The target was a bacterial DUF2249 domain-containing protein with this sequence: MNQQTFRANIDVRSIRPQERHPLIFRTFYELEPGEALLLTNDHDPKPLYYQFQQEQGENFNWQYLEEGPEIWQVQISKLG

The starting binder was an antibody Fv: VH: QVQLVQSGGGVVQPGRSLKLSCLASGYDFAYYAMNWVKQRPGRGLEWIGRIIVGNGNTHYNQDFKDRFTISRDKSKNTLYLQMNSLRPEDTAVYYCARIYLLALADWGQGTLVTVSS VL: DIQMTQSPSTLSASVGDRVTITCKASENILFLLSWYQQKPGKAPKLLIYGASNLQTGVPSRFSGSGSGTDFTLTISSLQPDDFATYYCGQLRELPYTFGQGTKVEVK

Co-folded model of the target and the binder:
Amino acid sequence: MNQQTFRANIDVRSIRPQERHPLIFRTFYELEPGEALLLTNDHDPKPLYYQFQQEQGENFNWQYLEEGPEIWQVQISKLG
Amino acid sequence: QVQLVQSGGGVVQPGRSLKLSCLASGYDFAYYAMNWVKQRPGRGLEWIGRIIVGNGNTHYNQDFKDRFTISRDKSKNTLYLQMNSLRPEDTAVYYCARIYLLALADWGQGTLVTVSS
Amino acid sequence: DIQMTQSPSTLSASVGDRVTITCKASENILFLLSWYQQKPGKAPKLLIYGASNLQTGVPSRFSGSGSGTDFTLTISSLQPDDFATYYCGQLRELPYTFGQGTKVEVK
Repeated sequence: MNQQTFRANIDVRSIRPQERHPLIFRTFYELEPGEALLLTNDHDPKPLYYQFQQEQGENFNWQYLEEGPEIWQVQISKLG
Repeated sequence: QVQLVQSGGGVVQPGRSLKLSCLASGYDFAYYAMNWVKQRPGRGLEWIGRIIVGNGNTHYNQDFKDRFTISRDKSKNTLYLQMNSLRPEDTAVYYCARIYLLALADWGQGTLVTVSS
Repeated sequence: DIQMTQSPSTLSASVGDRVTITCKASENILFLLSWYQQKPGKAPKLLIYGASNLQTGVPSRFSGSGSGTDFTLTISSLQPDDFATYYCGQLRELPYTFGQGTKVEVK
């Protein structure tokens, strides 16, 4: 019925590059299983997908909600 | 800044067990994965496995999964490698390492394990 | 498992030389390749991540290129500090794997 409410919205366009990775992974750590964060970017954040695979294994789900060309949005959900 | 300080190595007889430690500081230990890497004398690097520090899930290179166990203690910022049924071919330097920004960016100083009669 | 093959295994060079080391992956690893330097008795040190990005504090004479299966590490003008063994490593999929190493030694 209703879409899951996001526990956090991270717009990386407004975040200094060196602060992005720590903020995103702290936010993910603080999620409860079943919760998600929304990530917004001005390009495909595919490098971050591989960072999640390397740092979180299978414990996340990655779903594009908007695929550009100007706005990209990804739902990143914590599974366990 | 980021520091990975290793301990727990030594000389042991075949068939015995040994537990290596890696103390992490300078970053939020629980947010990331930690890895163990083996290097035999005069040989290249071999990935042993990793632990997702936050939830404790592990993944192993199949060559090690039966005898080696990776664990951690979040409250002590410490990563462990339990090595059982040690063999002479386990003689190596063992590194703990952190992945950051798509690479093994931070490495411990290495711990020598010698398995010899 | 993805095999990583480095060439050459050993390279003799002089200070000032341009040094090129190649790394081939048995499968497409996209840009998920990194280069490491290791000196005797020391831990590996990250040089290049994501195929071409220079790690902080690494001299600009080091550079990386390539994608897919074919990658190159270049040292534009070899310095005395650069005599070491170099490894490539892939982080595309488990198990993570490394090349066998390239030893750069004094000619």

The site comprised two helical stretches of the target, one carrying H21, F25, R26 and Y29, the other P47, Y50, Q51 and Q53 to Q56, together with nearby loop residues such as G57, E58 and N59. Binder residues are marked VH or VL and numbered sequentially along each chain; unmarked residues belong to the target. Every structure and effect described here was computed, and none was measured. Each trial edited the parent sequence, meaning the best design up to that point.

The first trial combined VH R50G, VH L101M and VL L32I, which together were predicted to reduce binding. VH M101 still lay against H21 and VL I32 against Y50, but glycine could not replace the hydrogen bonds from VH R50 to the backbone of Q53 and Q54. The hydrogen bond from VH H59 to E58 also disappeared, as did the contact of VH Y32 with F25, while VH I52 gained a contact with E55. Losing the arginine was a plausible cause, although the combined edits could not establish it.

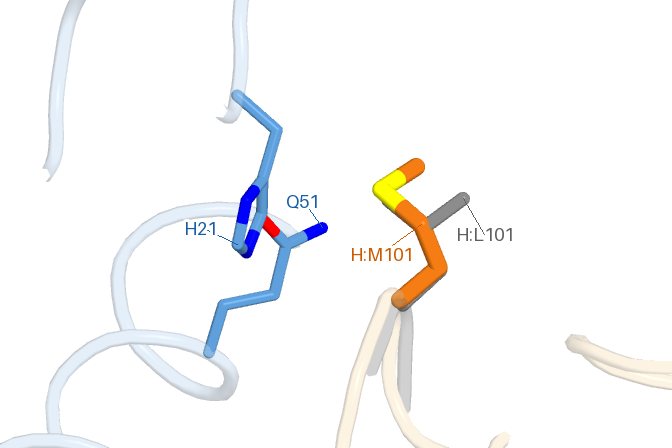
VH L101M is shown near H21 and Q51, with the old side chain gray, the new one orange and target residues blue. Each close-up shows one of several predicted models, with close polar atoms joined by dashes; the text follows the consensus of the predictions, so the two can differ.

When it came to VH R50Y alone, predicted binding got worse. The tyrosine only grazed Q53, Q54 and G57, and both the arginine's hydrogen bonds and the one from VH H59 to E58 were lost. Arginine can donate hydrogen bonds to the exposed carbonyls near the end of a helix, a role that the aromatic ring apparently could not take over.

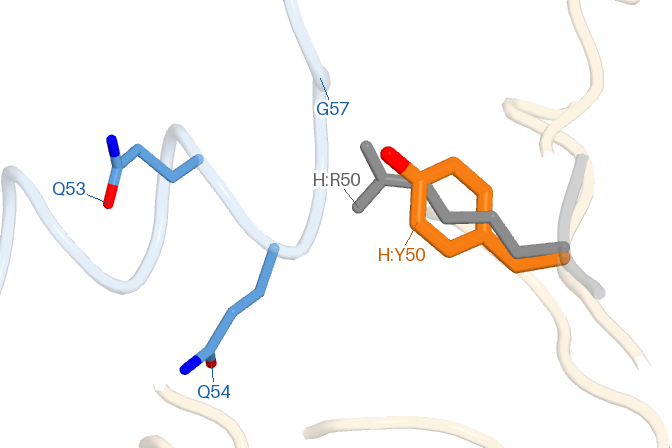
VH R50Y is shown with target Q53, Q54 and G57.

With VH Y32M, VH H59Y and VL F31R, modelled binding came out far weaker than for the parent sequence. The complex could no longer be placed reliably. In the parent, VH Y32 had rested on H21 and F25, VH H59 had hydrogen-bonded to E58, and VL F31 had covered P47 and Y50. Giving up aromatic packing on both helices may have been costly, but no single edit could be blamed.

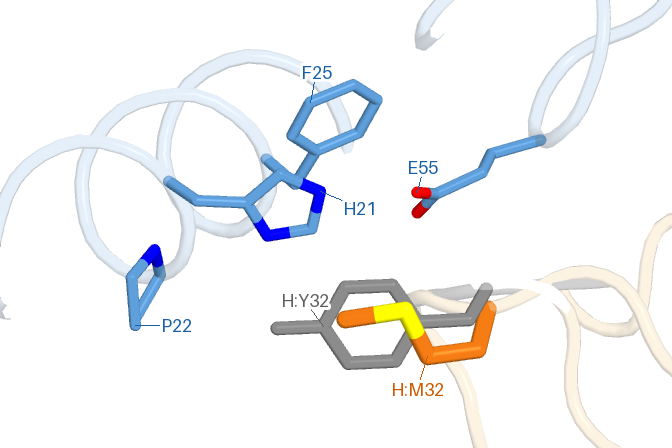
VH Y32M, laid onto the parent's pose, is shown with H21, P22, F25 and E55.

Relative to the parent sequence, VH A33N was expected to bind much worse. The alanine in CDR-H1 had pressed its methyl group against E55, whereas the asparagine variant had no dependable binding geometry. A larger, polar side chain probably did not fit so close to the helix.

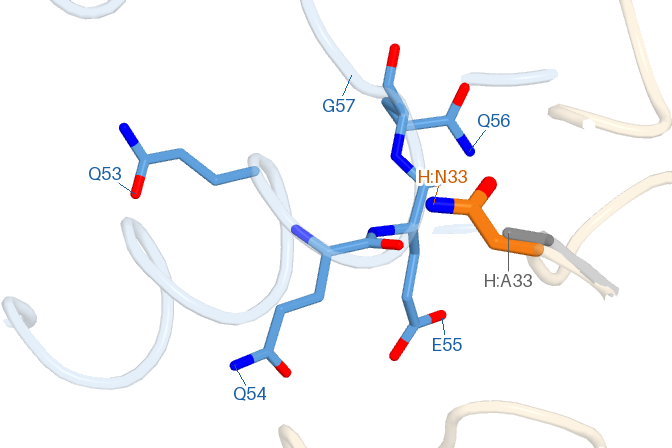
VH A33N is superimposed on the parent's pose beside target residues Q53 to G57.

In this binder, VL Y96V was predicted to reduce binding sharply. The tyrosine in CDR-L3 had only brushed Q54, and valine made no lasting contact with the target. So small a change in contacts did not explain the loss. Residues here commonly lie between VH and VL, so the ring may have supported the shape of the binding surface.

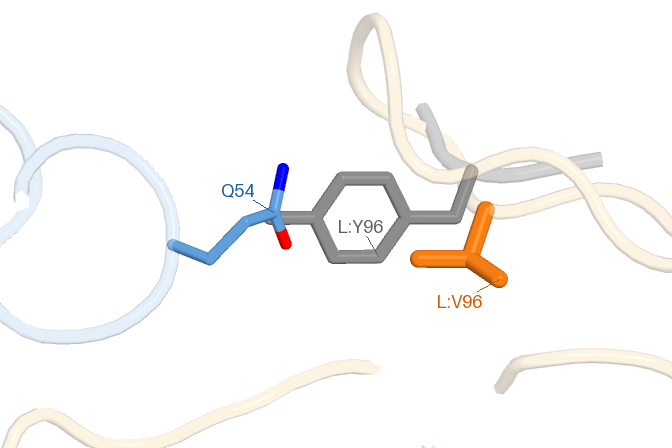
VL Y96V is shown beside target Q54.

For VH I52Y, computed binding to the target got far worse. The isoleucine in CDR-H2 had sat against Q56, and with tyrosine no reliable arrangement of the complex emerged. A long, rigid ring was presumably a poor match for the space occupied by a compact, branched side chain.

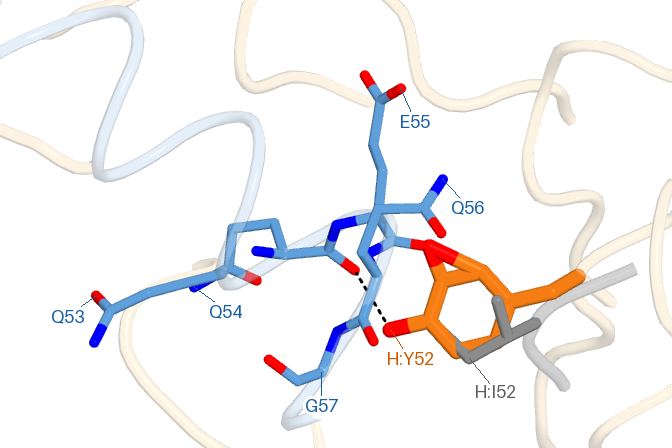
VH I52Y is shown alongside target residues Q53 to G57.

With VH L101K, predicted binding came out about equal to that of the parent sequence. Lysine, with its long aliphatic stem, kept the contact that leucine had made with H21, and its backbone gained a hydrogen bond to E55. This CDR-H3 position thus tolerated a charge, but the new bond brought no net benefit, and the edit was not kept.

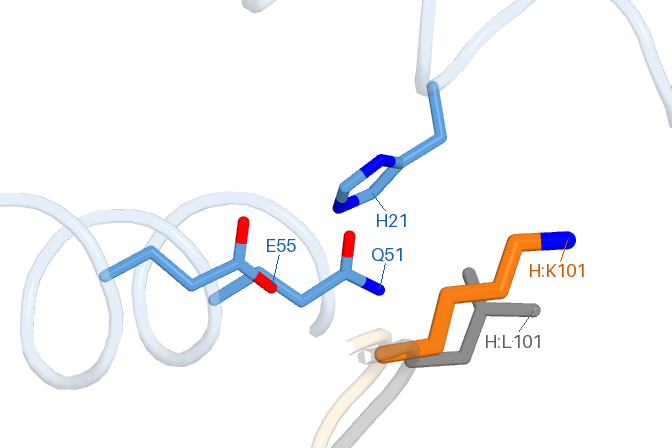
VH L101K is shown with H21, Q51 and E55.

Relative to the parent sequence, VH L101S was expected to bind better. Serine gave up the packing on H21 and formed a backbone hydrogen bond to E55. Since lysine had made that bond too, it was unlikely to be the whole explanation. A short polar side chain may have settled more easily among H21, Q51 and E55 than a long one. The edit entered the parent sequence.

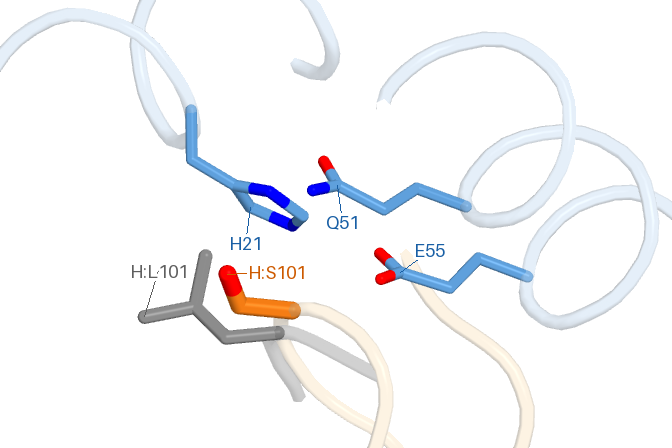
VH L101S is shown among H21, Q51 and E55.

In the updated binder, VL Y96G was predicted to weaken binding greatly. Removing the side chain that had lightly touched Q54 left the complex without a well-defined pose. Together with the valine result, this suggested that the tyrosine mattered mainly as structural support within the antibody.

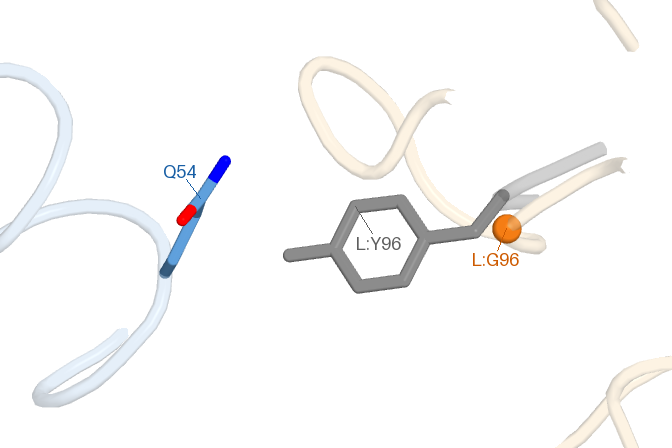
VL Y96G is shown next to target Q54.

When it came to VL L91G, modelled binding got better. Leucine in CDR-L3 had both leaned on Q54 and hydrogen-bonded to it through the backbone; glycine retained only the hydrogen bond. The side chain was evidently dispensable, and removing it may have relieved crowding around the glutamine or let the loop adjust. This edit was also carried forward.

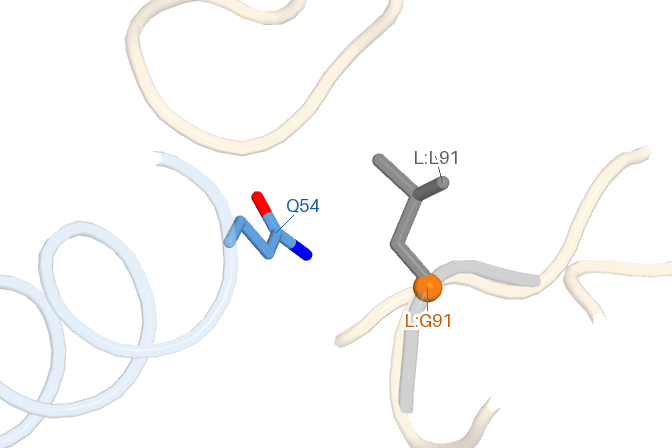
VL L91G is shown with target Q54.

With VH A33M, predicted binding came out much weaker than for the parent sequence. As with asparagine, the close contact between alanine and E55 gave way to an uncertain complex. Since a polar and a nonpolar replacement fared alike, size was the likelier problem.

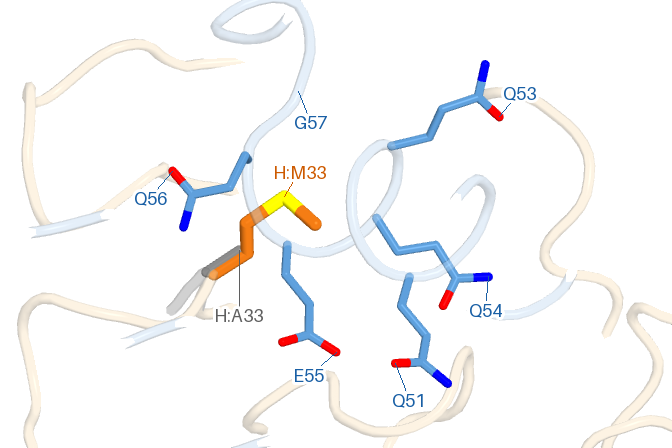
VH A33M is overlaid on the parent's pose near Q51 and residues Q53 to G57.

Relative to the parent sequence, VH I52L was expected to bind far worse. Leucine still met Q56, but VH H59 no longer packed against E58, and VH Y32 picked up a contact with E55. These modest shifts hardly accounted for the size of the loss. With tyrosine also disfavored, the position seemed to need the particular shape of isoleucine, which branches nearer the backbone than leucine does.

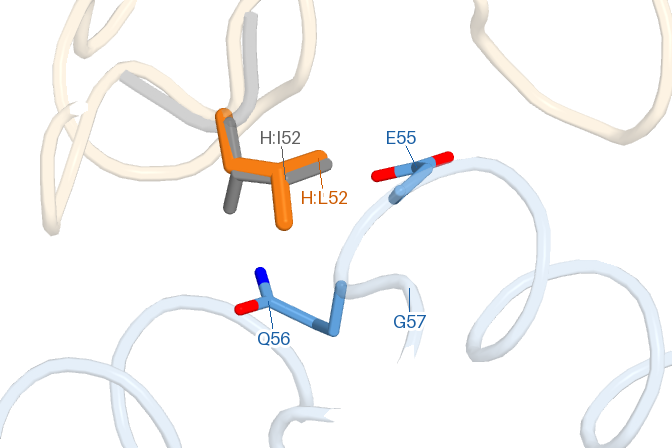
VH I52L is shown with E55, Q56 and G57.

In this binder, VL L32V was predicted to reduce binding severely. Both residues lay against Y50 from CDR-L1, so the contacts offered no explanation. The shorter valine may have filled the space beside the tyrosine ring less well.

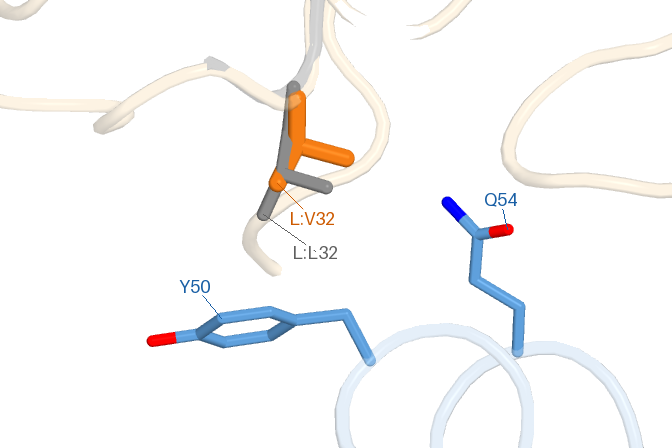
VL L32V is shown near target Y50 and Q54.

As for VH N55I, VH A103G and VL R92K together, computed binding got better. VH N55 had scarcely reached N59, whereas isoleucine packed against it, extending the CDR-H2 contact along the target's loop. VH G103 skimmed Q54 as alanine had, and neither residue at VL 92 engaged the target consistently. The new packing was the most visible change, but its contribution was never isolated. All three edits joined the parent sequence.

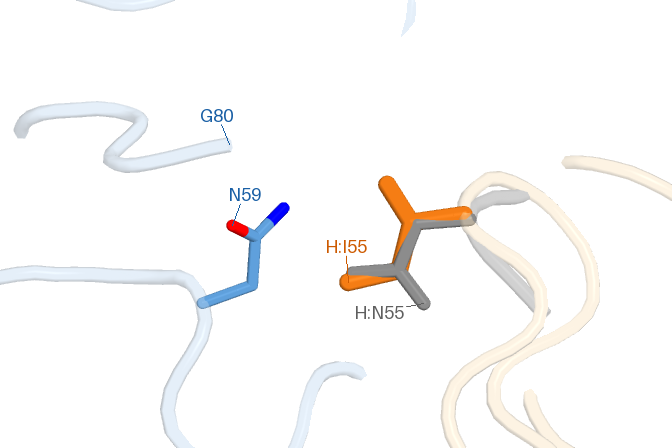
VH N55I is shown with N59 and G80.

With VH Y31E, VH L102F and VL L32P, predicted binding came out far weaker than for the parent sequence. VH E31 kept the tyrosine's packing on R26 and Y29 and its backbone hydrogen bond to Q56, while adding a salt bridge to R26 and a hydrogen bond to that residue's backbone. VH D28 also paired with R26 and touched Y29, and VH F102 added P47 to the leucine's contacts with Y50 and Q51.

However, VL P32 lost Y50 and only grazed Q54, VH A30 left Y29, and VH Y32 shifted from F25 to E55. The new salt bridges, probably exposed to water, apparently could not offset the lost packing. Proline was a reasonable suspect given the sensitivity of VL 32, though it was not tested alone.

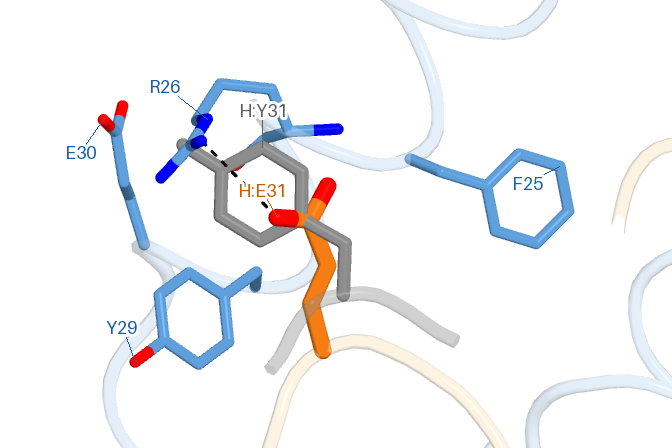
VH Y31E is shown with F25, R26, Y29 and E30.

Relative to the parent sequence, VH S101N was expected to bind about the same. By this stage the serine was hydrogen-bonded to H21. Asparagine bonded to Q51 instead and preserved the backbone bond to E55. One polar partner had been exchanged for another, consistent with a preference for short polar residues here, and serine was retained.

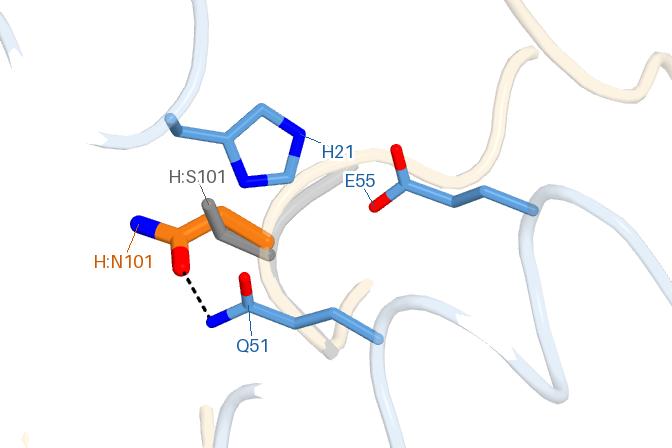
VH S101N is shown with H21, Q51 and E55.

The best design carried VH N55I, L101S and A103G with VL L91G and R92K. It had a confidently modelled interface and was predicted to bind far better than the starting Fv. Its sequence was: VH: QVQLVQSGGGVVQPGRSLKLSCLASGYDFAYYAMNWVKQRPGRGLEWIGRIIVGIGNTHYNQDFKDRFTISRDKSKNTLYLQMNSLRPEDTAVYYCARIYSLGLADWGQGTLVTVSS VL: DIQMTQSPSTLSASVGDRVTITCKASENILFLLSWYQQKPGKAPKLLIYGASNLQTGVPSRFSGSGSGTDFTLTISSLQPDDFATYYCGQGKELPYTFGQGTKVEVK

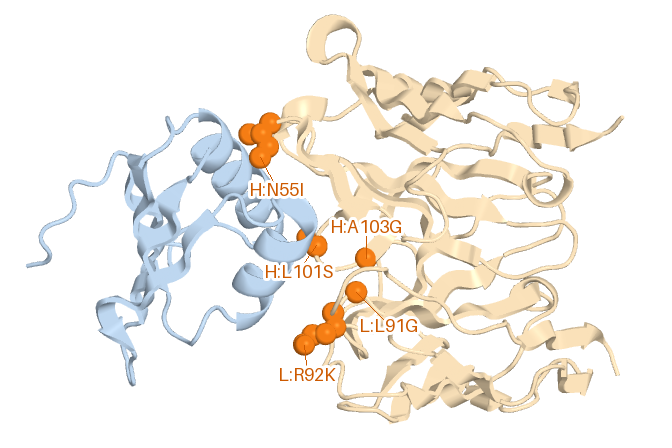
The final complex is shown with the target pale blue, the binder pale orange and the side chains that differ from the start as orange spheres.

The predictions favored a close fit around the helix end from Q54 to Q56. This meant a hydrogen-bond donor, arginine, at VH 50 for the backbone of Q54, a small alanine at VH 33 against E55, and isoleucine at VH 52 on Q56 and G57. They also favored glycine at VL 91 and a short polar residue at VH 101, whose backbones bonded to Q54 and E55 respectively. In the adjoining loop, VH H59 hydrogen-bonded to E58 and VH I55 packed on N59.

On the helical faces, the preferred design used aromatic and aliphatic side chains. VL L30, VL F31, VL L32 and VH L102 surrounded Y50, while VH A30, VH Y31, VH Y32 and VH Y100 covered the stretch from H21 to Y29. Of these, only VL L32 was tested alone.

The predictions argued against enlarging VH 33, replacing VH R50, removing the ring of VL Y96, and assuming that conservative swaps at VH 52 or VL 32 would be harmless. Overall, they favored preserving the snug packing and trimming side chains where the backbone could make the contact.